# Designing a minibinder against an archaeal muconolactone isomerase domain

A surface that mixes acidic side chains, small nonpolar patches and an exposed strand edge poses a chemical problem: a binder must cover the nonpolar atoms without leaving nearby charges and backbone groups short of partners. The target here, a muconolactone isomerase domain-containing protein from Archaea, presented such a surface to a 69-residue minibinder.

Target sequence: MDFLVLMKLSEEGVGETVEENRNILEKLIIPSIEELEKMEKKNMVRGGFFEGQRSAAFIFSVSSGEELDDILAALPISAVFGMESIPIESIGDALERDRKALESLRKA

Starting binder: MRRKFSFNPKIIRLIIKILVKGENSEELAEELVEEIKRAGLKNRFYKKALLRVFRKNSNAYRELEEYYR

A model of the two together, with the target as the first chain:
Amino acid sequence: MDFLVLMKLSEEGVGETVEENRNILEKLIIPSIEELEKMEKKNMVRGGFFEGQRSAAFIFSVSSGEELDDILAALPISAVFGMESIPIESIGDALERDRKALESLRKA
Amino acid sequence: MRRKFSFNPKIIRLIIKILVKGENSEELAEELVEEIKRAGLKNRFYKKALLRVFRKNSNAYRELEEYYR
Repeated sequence: MDFLVLMKLSEEGVGETVEENRNILEKLIIPSIEELEKMEKKNMVRGGFFEGQRSAAFIFSVSSGEELDDILAALPISAVFGMESIPIESIGDALERDRKALESLRKA
Repeated sequence: MRRKFSFNPKIIRLIIKILVKGENSEELAEELVEEIKRAGLKNRFYKKALLRVFRKNSNAYRELEEYYR
């Protein structure tokens, strides 16, 4: 099953000092990106962070929405990024569905 | 279905104090538990994301664990 995941940094996740931003990077951001890289090497995720923005788009290939939620909740970045997951229908499934819909309309 | 997960500003600020600023007092931890309960963050995603913020041997951790049962 494929899901589109959109992530956006919350305003409160921006540090007020250089030291705070360094700690956010070290403790939250980099460990999360390292985990995403491991999953990418296993072909579980593809996508990336938008250039010049604190947001990202990924497509996750998982066995269920519950597995996806567990993966996302385990990322330290979940503390400071809002996340949205959207199920994706494959092109093949969409084509099959719409061919059946056309067939139904022809019988009318 | 679309699913959205996020924390309100007060919860984010408490998490930052605990995880980033190192201000991990029992007082802050208990305040965070109260805010989690007040916000009604009681699904599987929130349980997994939030329990790891707390020290496993703390009263706050046990209280939050009970909230999620």

Every structure and outcome below reflects how a structure prediction model saw the interface, and none was measured in a laboratory. A script chose the replacements, and each candidate was compared with the baseline, the best design up to that point. Replaced residues are always the binder's, and the residues they touch are the target's.

At the start, the binder's first strand paired with target M83 and S85. Its first helix lay against target E12, E20 and V80, and its third helix against the stretch from D69 to S78.

1. The first candidate combined F7→W and L19→R. Loop residue F7 had rested on target A79, while L19, in the first helix, only grazed K27 and L28. The candidate ranked far lower and was set aside. W7 hydrogen-bonded to the backbone of S78 and A79, and R19 remained peripheral. These contacts do not explain the drop.

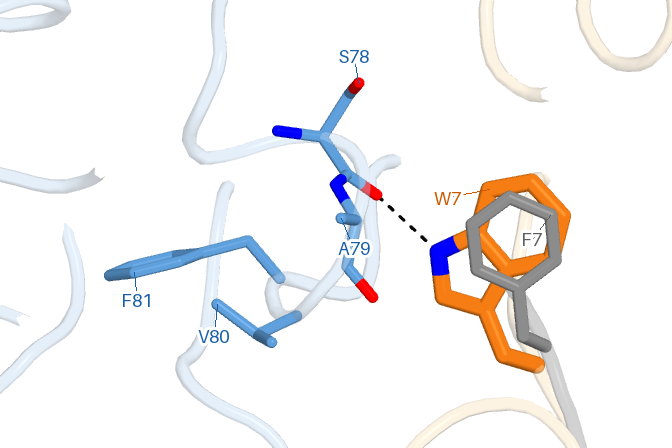
F7→W beside target S78, A79, V80 and F81, with the old side chain gray, the new one orange and target residues blue. Throughout, dashed lines are the polar contacts of just the one model drawn; the text follows the consensus of the predictions, so the two can differ.

2. Next came F7→Y, I12→H and R13→Y. F7 had touched target A79, while in the first helix I12 lay against E12 and R13 formed a salt bridge with it. Predicted affinity decreased sharply, and the baseline stayed. The binder shifted, placing Y7 on A73 and H12 on A79 and leaving Y13 without a steady partner. Losing both contacts with E12 may have loosened the helix.

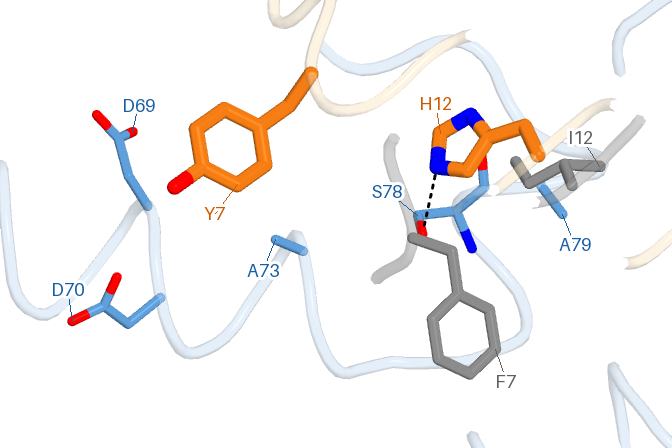
I12→H and F7→Y near target A73, S78 and A79, with the old binder laid onto the new pose.

3. This candidate paired R2→I with A49→F. Loop residue R2 had made a salt bridge with target E84 and touched I86; A49, in the third helix, reached only A73. The pair came out ahead in the prediction and became the baseline. I2 lay against E84 and I86, F49 spread across A73, P76, S78 and A79, and binder R13 gained salt bridges with E16 and E20. The ring plausibly covered a patch too broad for alanine, although neither replacement was tested alone.

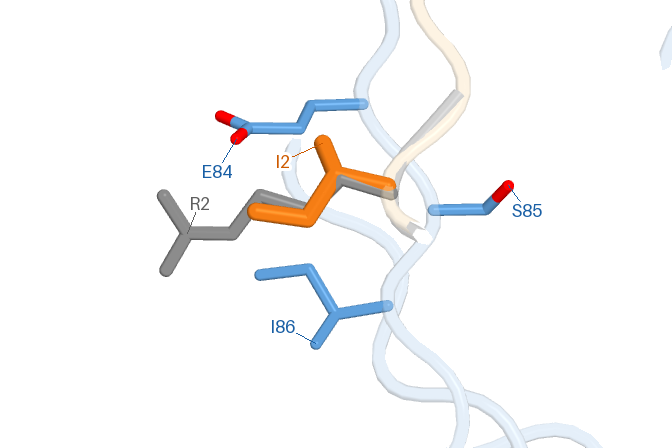
R2→I beside target E84, S85 and I86.

4. F7→D and F49→Y altered two rings that shared target A79, with F49 also covering A73, P76 and S78. The candidate fell far behind in the prediction and was dropped. Y49 kept its neighbors and added a hydrogen bond to the P76 backbone, but D7 found no lasting contact, and binder R3 lost its backbone pairing with S85. A carboxylate, which is costly to remove from water, probably suited the nonpolar spot poorly.

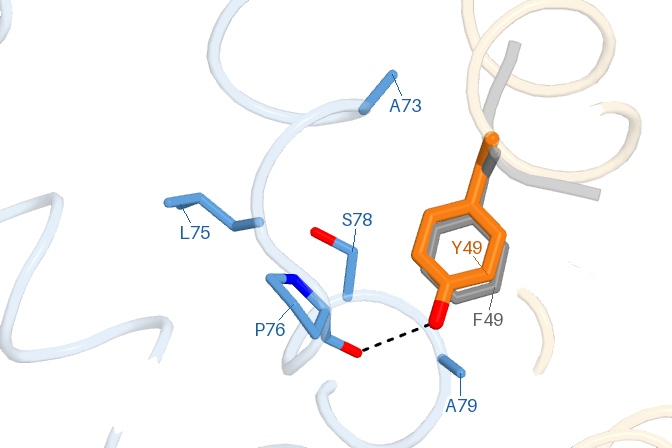
F49→Y among target A73, L75, P76, S78 and A79.

5. K4→L, S6→L and R13→N came together. Strand residue K4 had leaned on target E84, loop residue S6 had brushed G82, and R13 had bridged to E16 and E20. The candidate ranked far below the baseline and was discarded. It could not be placed on the target with confidence, so no new contacts could be read. Removing two positive charges facing an acidic surface is one possible cause.

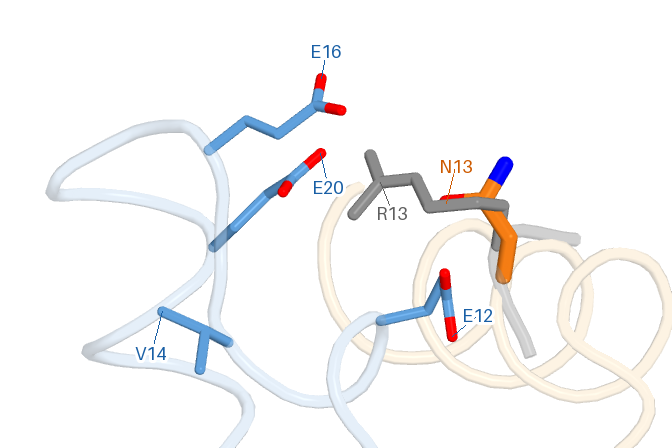
R13→N near target E12, E16 and E20, with the variant laid onto the earlier design's pose.

6. K21→N, in the first helix, was paired with N57→I, in a loop. Neither old residue held a steady target contact in this baseline. Predicted affinity was essentially unchanged, and neither replacement was kept. N21 hydrogen-bonded to target E20, while I57 remained unengaged. The first helix gained some contacts and lost others, which may have balanced out.

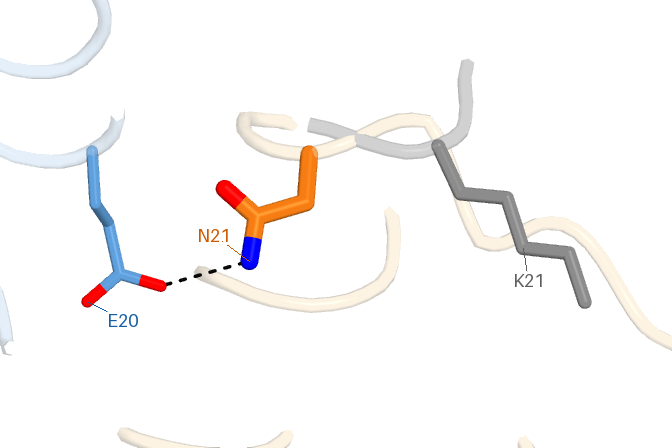
K21→N beside target E20.

7. The next replacements were I2→K and I16→R. I2 had touched target E84 and I86, and I16, in the first helix, had nestled among G13, E20, I24 and V80. They were predicted to weaken binding greatly and were not retained. K2 added a salt bridge to E84, but R16 reached for the backbone of E12 and A79, the binder moved, and its F7 left A79. The largely nonpolar site of I16 probably could not accommodate a long, charged side chain.

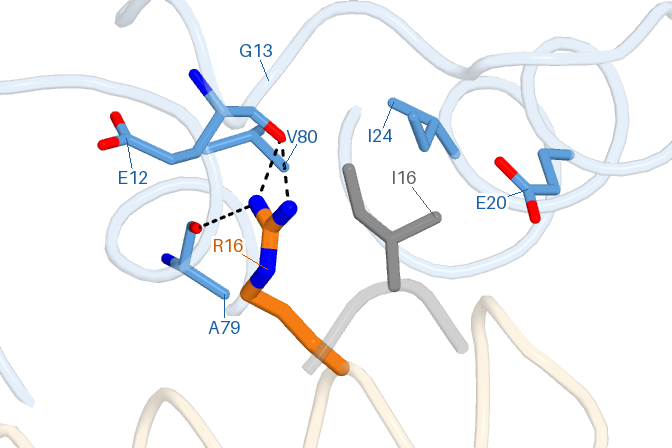
I16→R with target E12, G13, E20, I24, A79 and V80.

8. I16→M was tried with F45→E. I16 had contacted target G13, E20, I24 and V80, while F45, in the third helix, covered L72 and A73. Predicted affinity decreased steeply, leaving the baseline in place. M16 preserved most of the isoleucine's contacts, whereas E45 sat close to D69 and D70. Repulsion among these carboxylates seems the likelier cause, though methionine may have contributed.

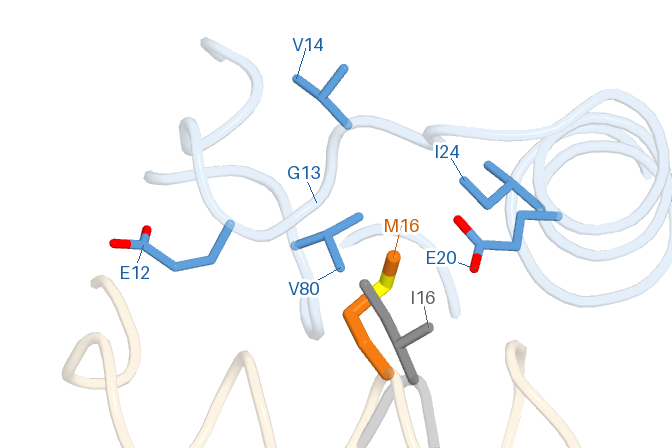
I16→M among target G13, E20, I24 and V80.

9. This candidate carried I2→V, K4→Y and R44→Y. I2 had lain against target E84 and I86, and K4 against E84; R44, in the third helix, had formed salt bridges with E66 and D70. It ranked lower and was not kept. V2 held the same partners, Y4 added M83, and Y44 touched D69 and hydrogen-bonded to D70. A neutral hydroxyl was perhaps a poor exchange for a positive charge at this acidic cluster.

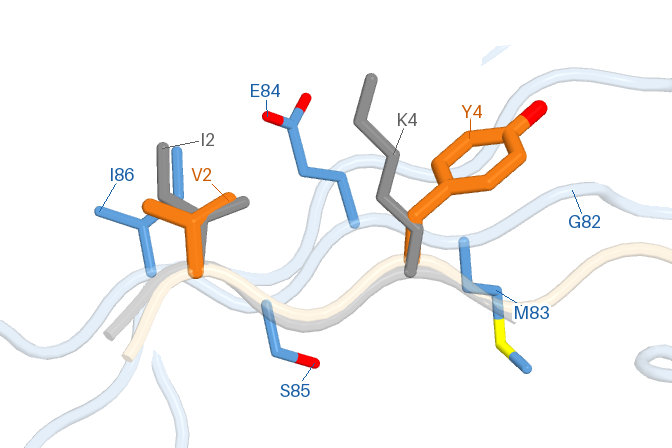
I2→V and K4→Y along target G82 through I86.

10. R13→N and F49→M changed the arginine bridging target E16 and E20 and the ring spanning A73, P76, S78 and A79. The prediction put this candidate far behind, so the baseline held. N13 touched only E12, and M49 no longer reached P76. Lost charge pairing and reduced nonpolar coverage could both have mattered.

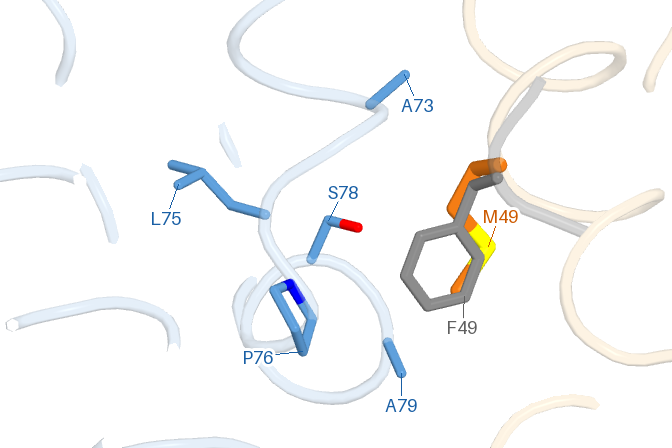
F49→M beside target A73, P76, S78 and A79.

11. I2→E accompanied V20→L. I2 had rested on target E84 and I86, and V20, in the first helix, on E19, E20 and N23. Predicted affinity decreased, and both replacements were dropped. E2 lost I86 and placed its negative charge near E84, a likely source of repulsion. L20 reached N23, I24, K27 and L28, but binder I16 lost I24 and V80, so the larger side chain may also have disturbed the helix's fit.

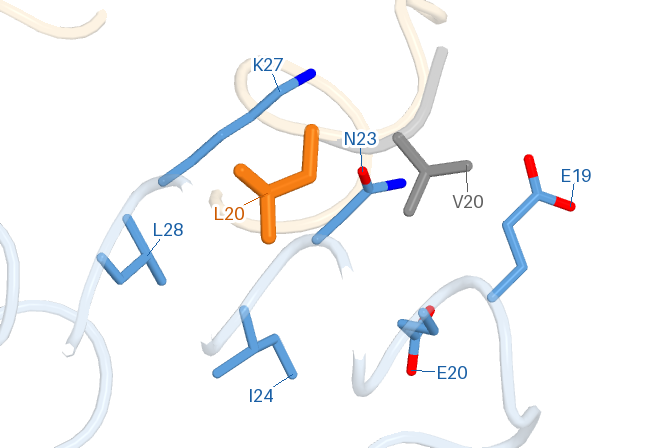
V20→L among target E19, E20, N23, I24, K27 and L28.

12. M1→Q and I15→L followed. The terminal M1 had only skimmed target S85 and P87, while I15, in the first helix, touched A79. This candidate ranked higher, and both replacements entered the baseline. Q1 and L15 kept the same partners, but elsewhere binder F5 exchanged D69 for L72, and binder V20 gained I24 and a backbone hydrogen bond to K27. A subtle repacking may have helped, though other contacts were lost and the cause is unclear.

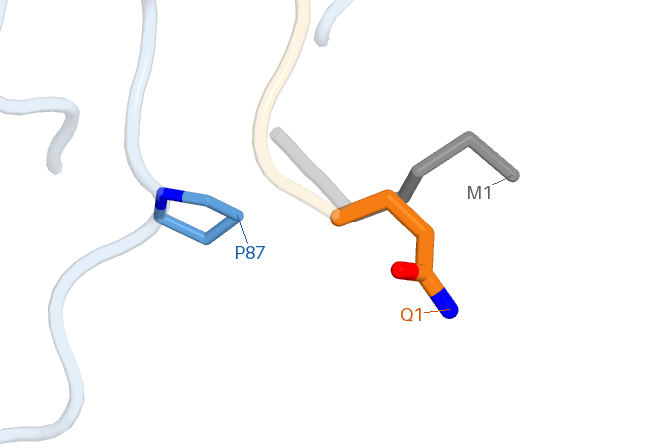
M1→Q near target P87.

13. Q1→I was combined with R52→I. Q1 had made glancing contact with target S85 and P87, and R52, in the third helix, had hydrogen-bonded to the A73 backbone. The pair was predicted to weaken binding and was left out. I1 stayed peripheral, and I52 scarcely reached A73. An isoleucine side chain cannot donate a hydrogen bond, which may account for the decline.

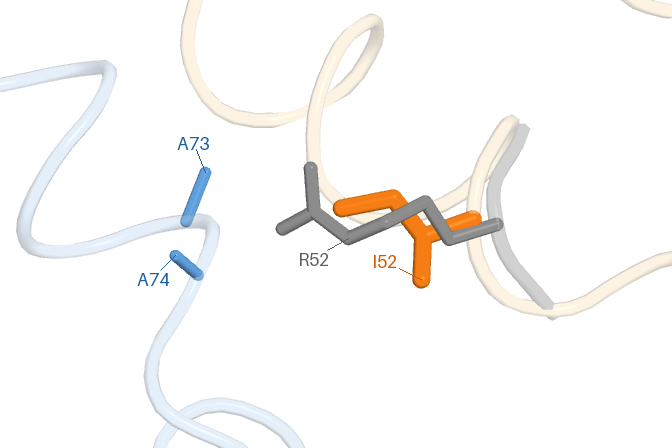
R52→I beside target A73 and A74.

14. F7→L, F45→L and R52→M were made together. F7 had sat on target A79, F45 had covered D69, L72, A73 and S78, and R52 had bonded to the A73 backbone. The candidate ranked much lower, and the baseline was retained. In a shifted pose, L7 met A73 and S78, L45 touched only A74, and M52 had no stable partner. The two rings and the hydrogen bond had probably helped to position the binder, and nonpolar character alone seemed insufficient.

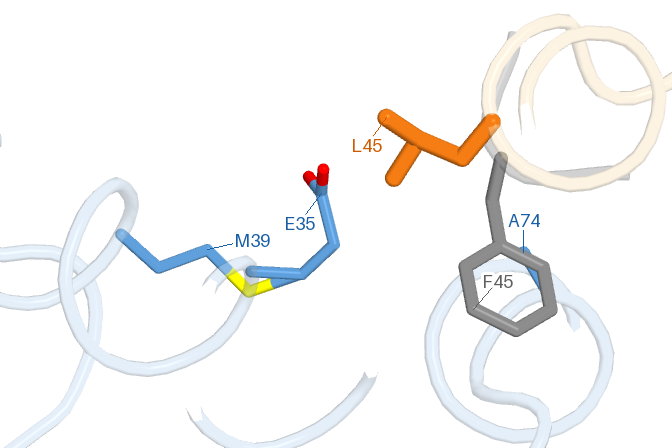
F45→L with target E35, M39 and A74, with the old binder laid onto the new pose.

15. Another candidate joined R13→K to F45→N. R13 had bridged to target E16 and E20 and hydrogen-bonded to the E12 backbone; F45 had spanned D69, L72, A73 and S78. It came out far behind in the prediction and was set aside. K13 merely touched E12, and N45 only D69. Lysine kept the charge but apparently could not reproduce the reach and branched hydrogen bonding of arginine, while asparagine likely left the nonpolar patch uncovered. The two effects could not be separated.

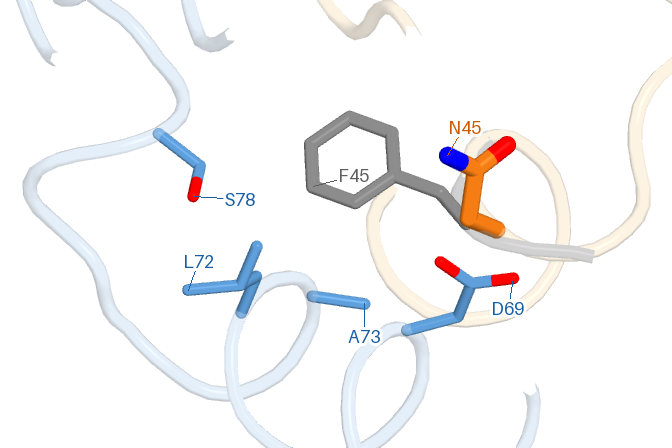
F45→N beside target D69, L72, A73 and S78.

16. F5→Y, N8→S and K21→N were tried together. Strand residue F5 had touched target L72 and M83 and paired with the M83 backbone, loop residue N8 had no regular partner, and K21 now formed a salt bridge with E20. Predicted affinity increased, and all three replacements were carried forward. Y5 kept the old contacts, added E84 and S85, and hydrogen-bonded to D69 and S85. S8 stayed unengaged, and N21 hydrogen-bonded to E20. Since K21→N had appeared in the neutral sixth candidate, the tyrosine hydroxyl is the most plausible contributor, though it was never isolated.

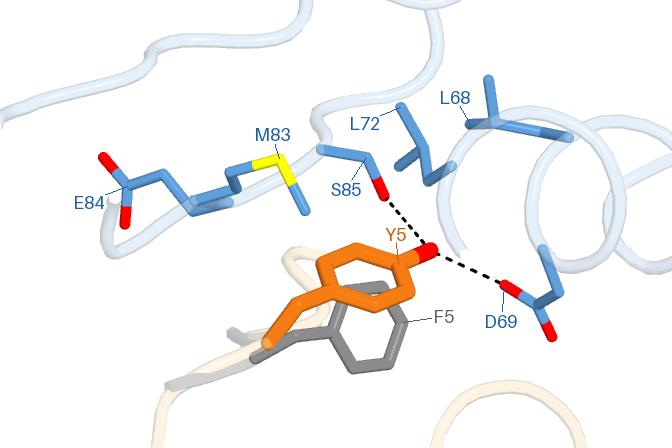
F5→Y among target D69, L72, M83, E84 and S85.

The sixteenth candidate was the best overall and ranked far above the start in the prediction. It carried M1→Q, R2→I, F5→Y, N8→S, I15→L, K21→N and A49→F.

Final binder: QIRKYSFSPKIIRLLIKILVNGENSEELAEELVEEIKRAGLKNRFYKKFLLRVFRKNSNAYRELEEYYR

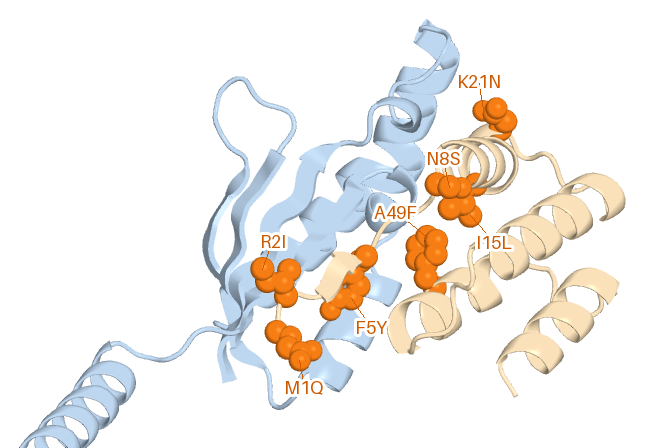
The whole final complex, with the target pale blue, the binder pale orange and side chains that differ from the start as orange spheres.

The final interface was predicted with confidence, but because replacements always came in groups, the preferences of single positions remain inferences. The predictions favored aromatic rings over the target's nonpolar patch from L72 to A79, with phenylalanine at binder positions 7, 45 and 49. They also favored a binder strand paired with target M83 and S85, carrying a tyrosine at position 5 that could both cover L72 and hydrogen-bond to D69 and S85. Aliphatic side chains suited binder positions 2, 15, 16 and 20.

Around this nonpolar center, the predictions favored arginine at three binder positions: 13 facing target E16 and E20, 44 facing D70, and 52 reaching the A73 backbone. They disfavored candidates that gave up these arginines, put an acid at binder position 2 or 45 beside the target's carboxylates, or introduced a charge at 7 or 16. Every candidate that replaced binder F7, F45 or F49 ranked far lower, even those that substituted another aromatic ring.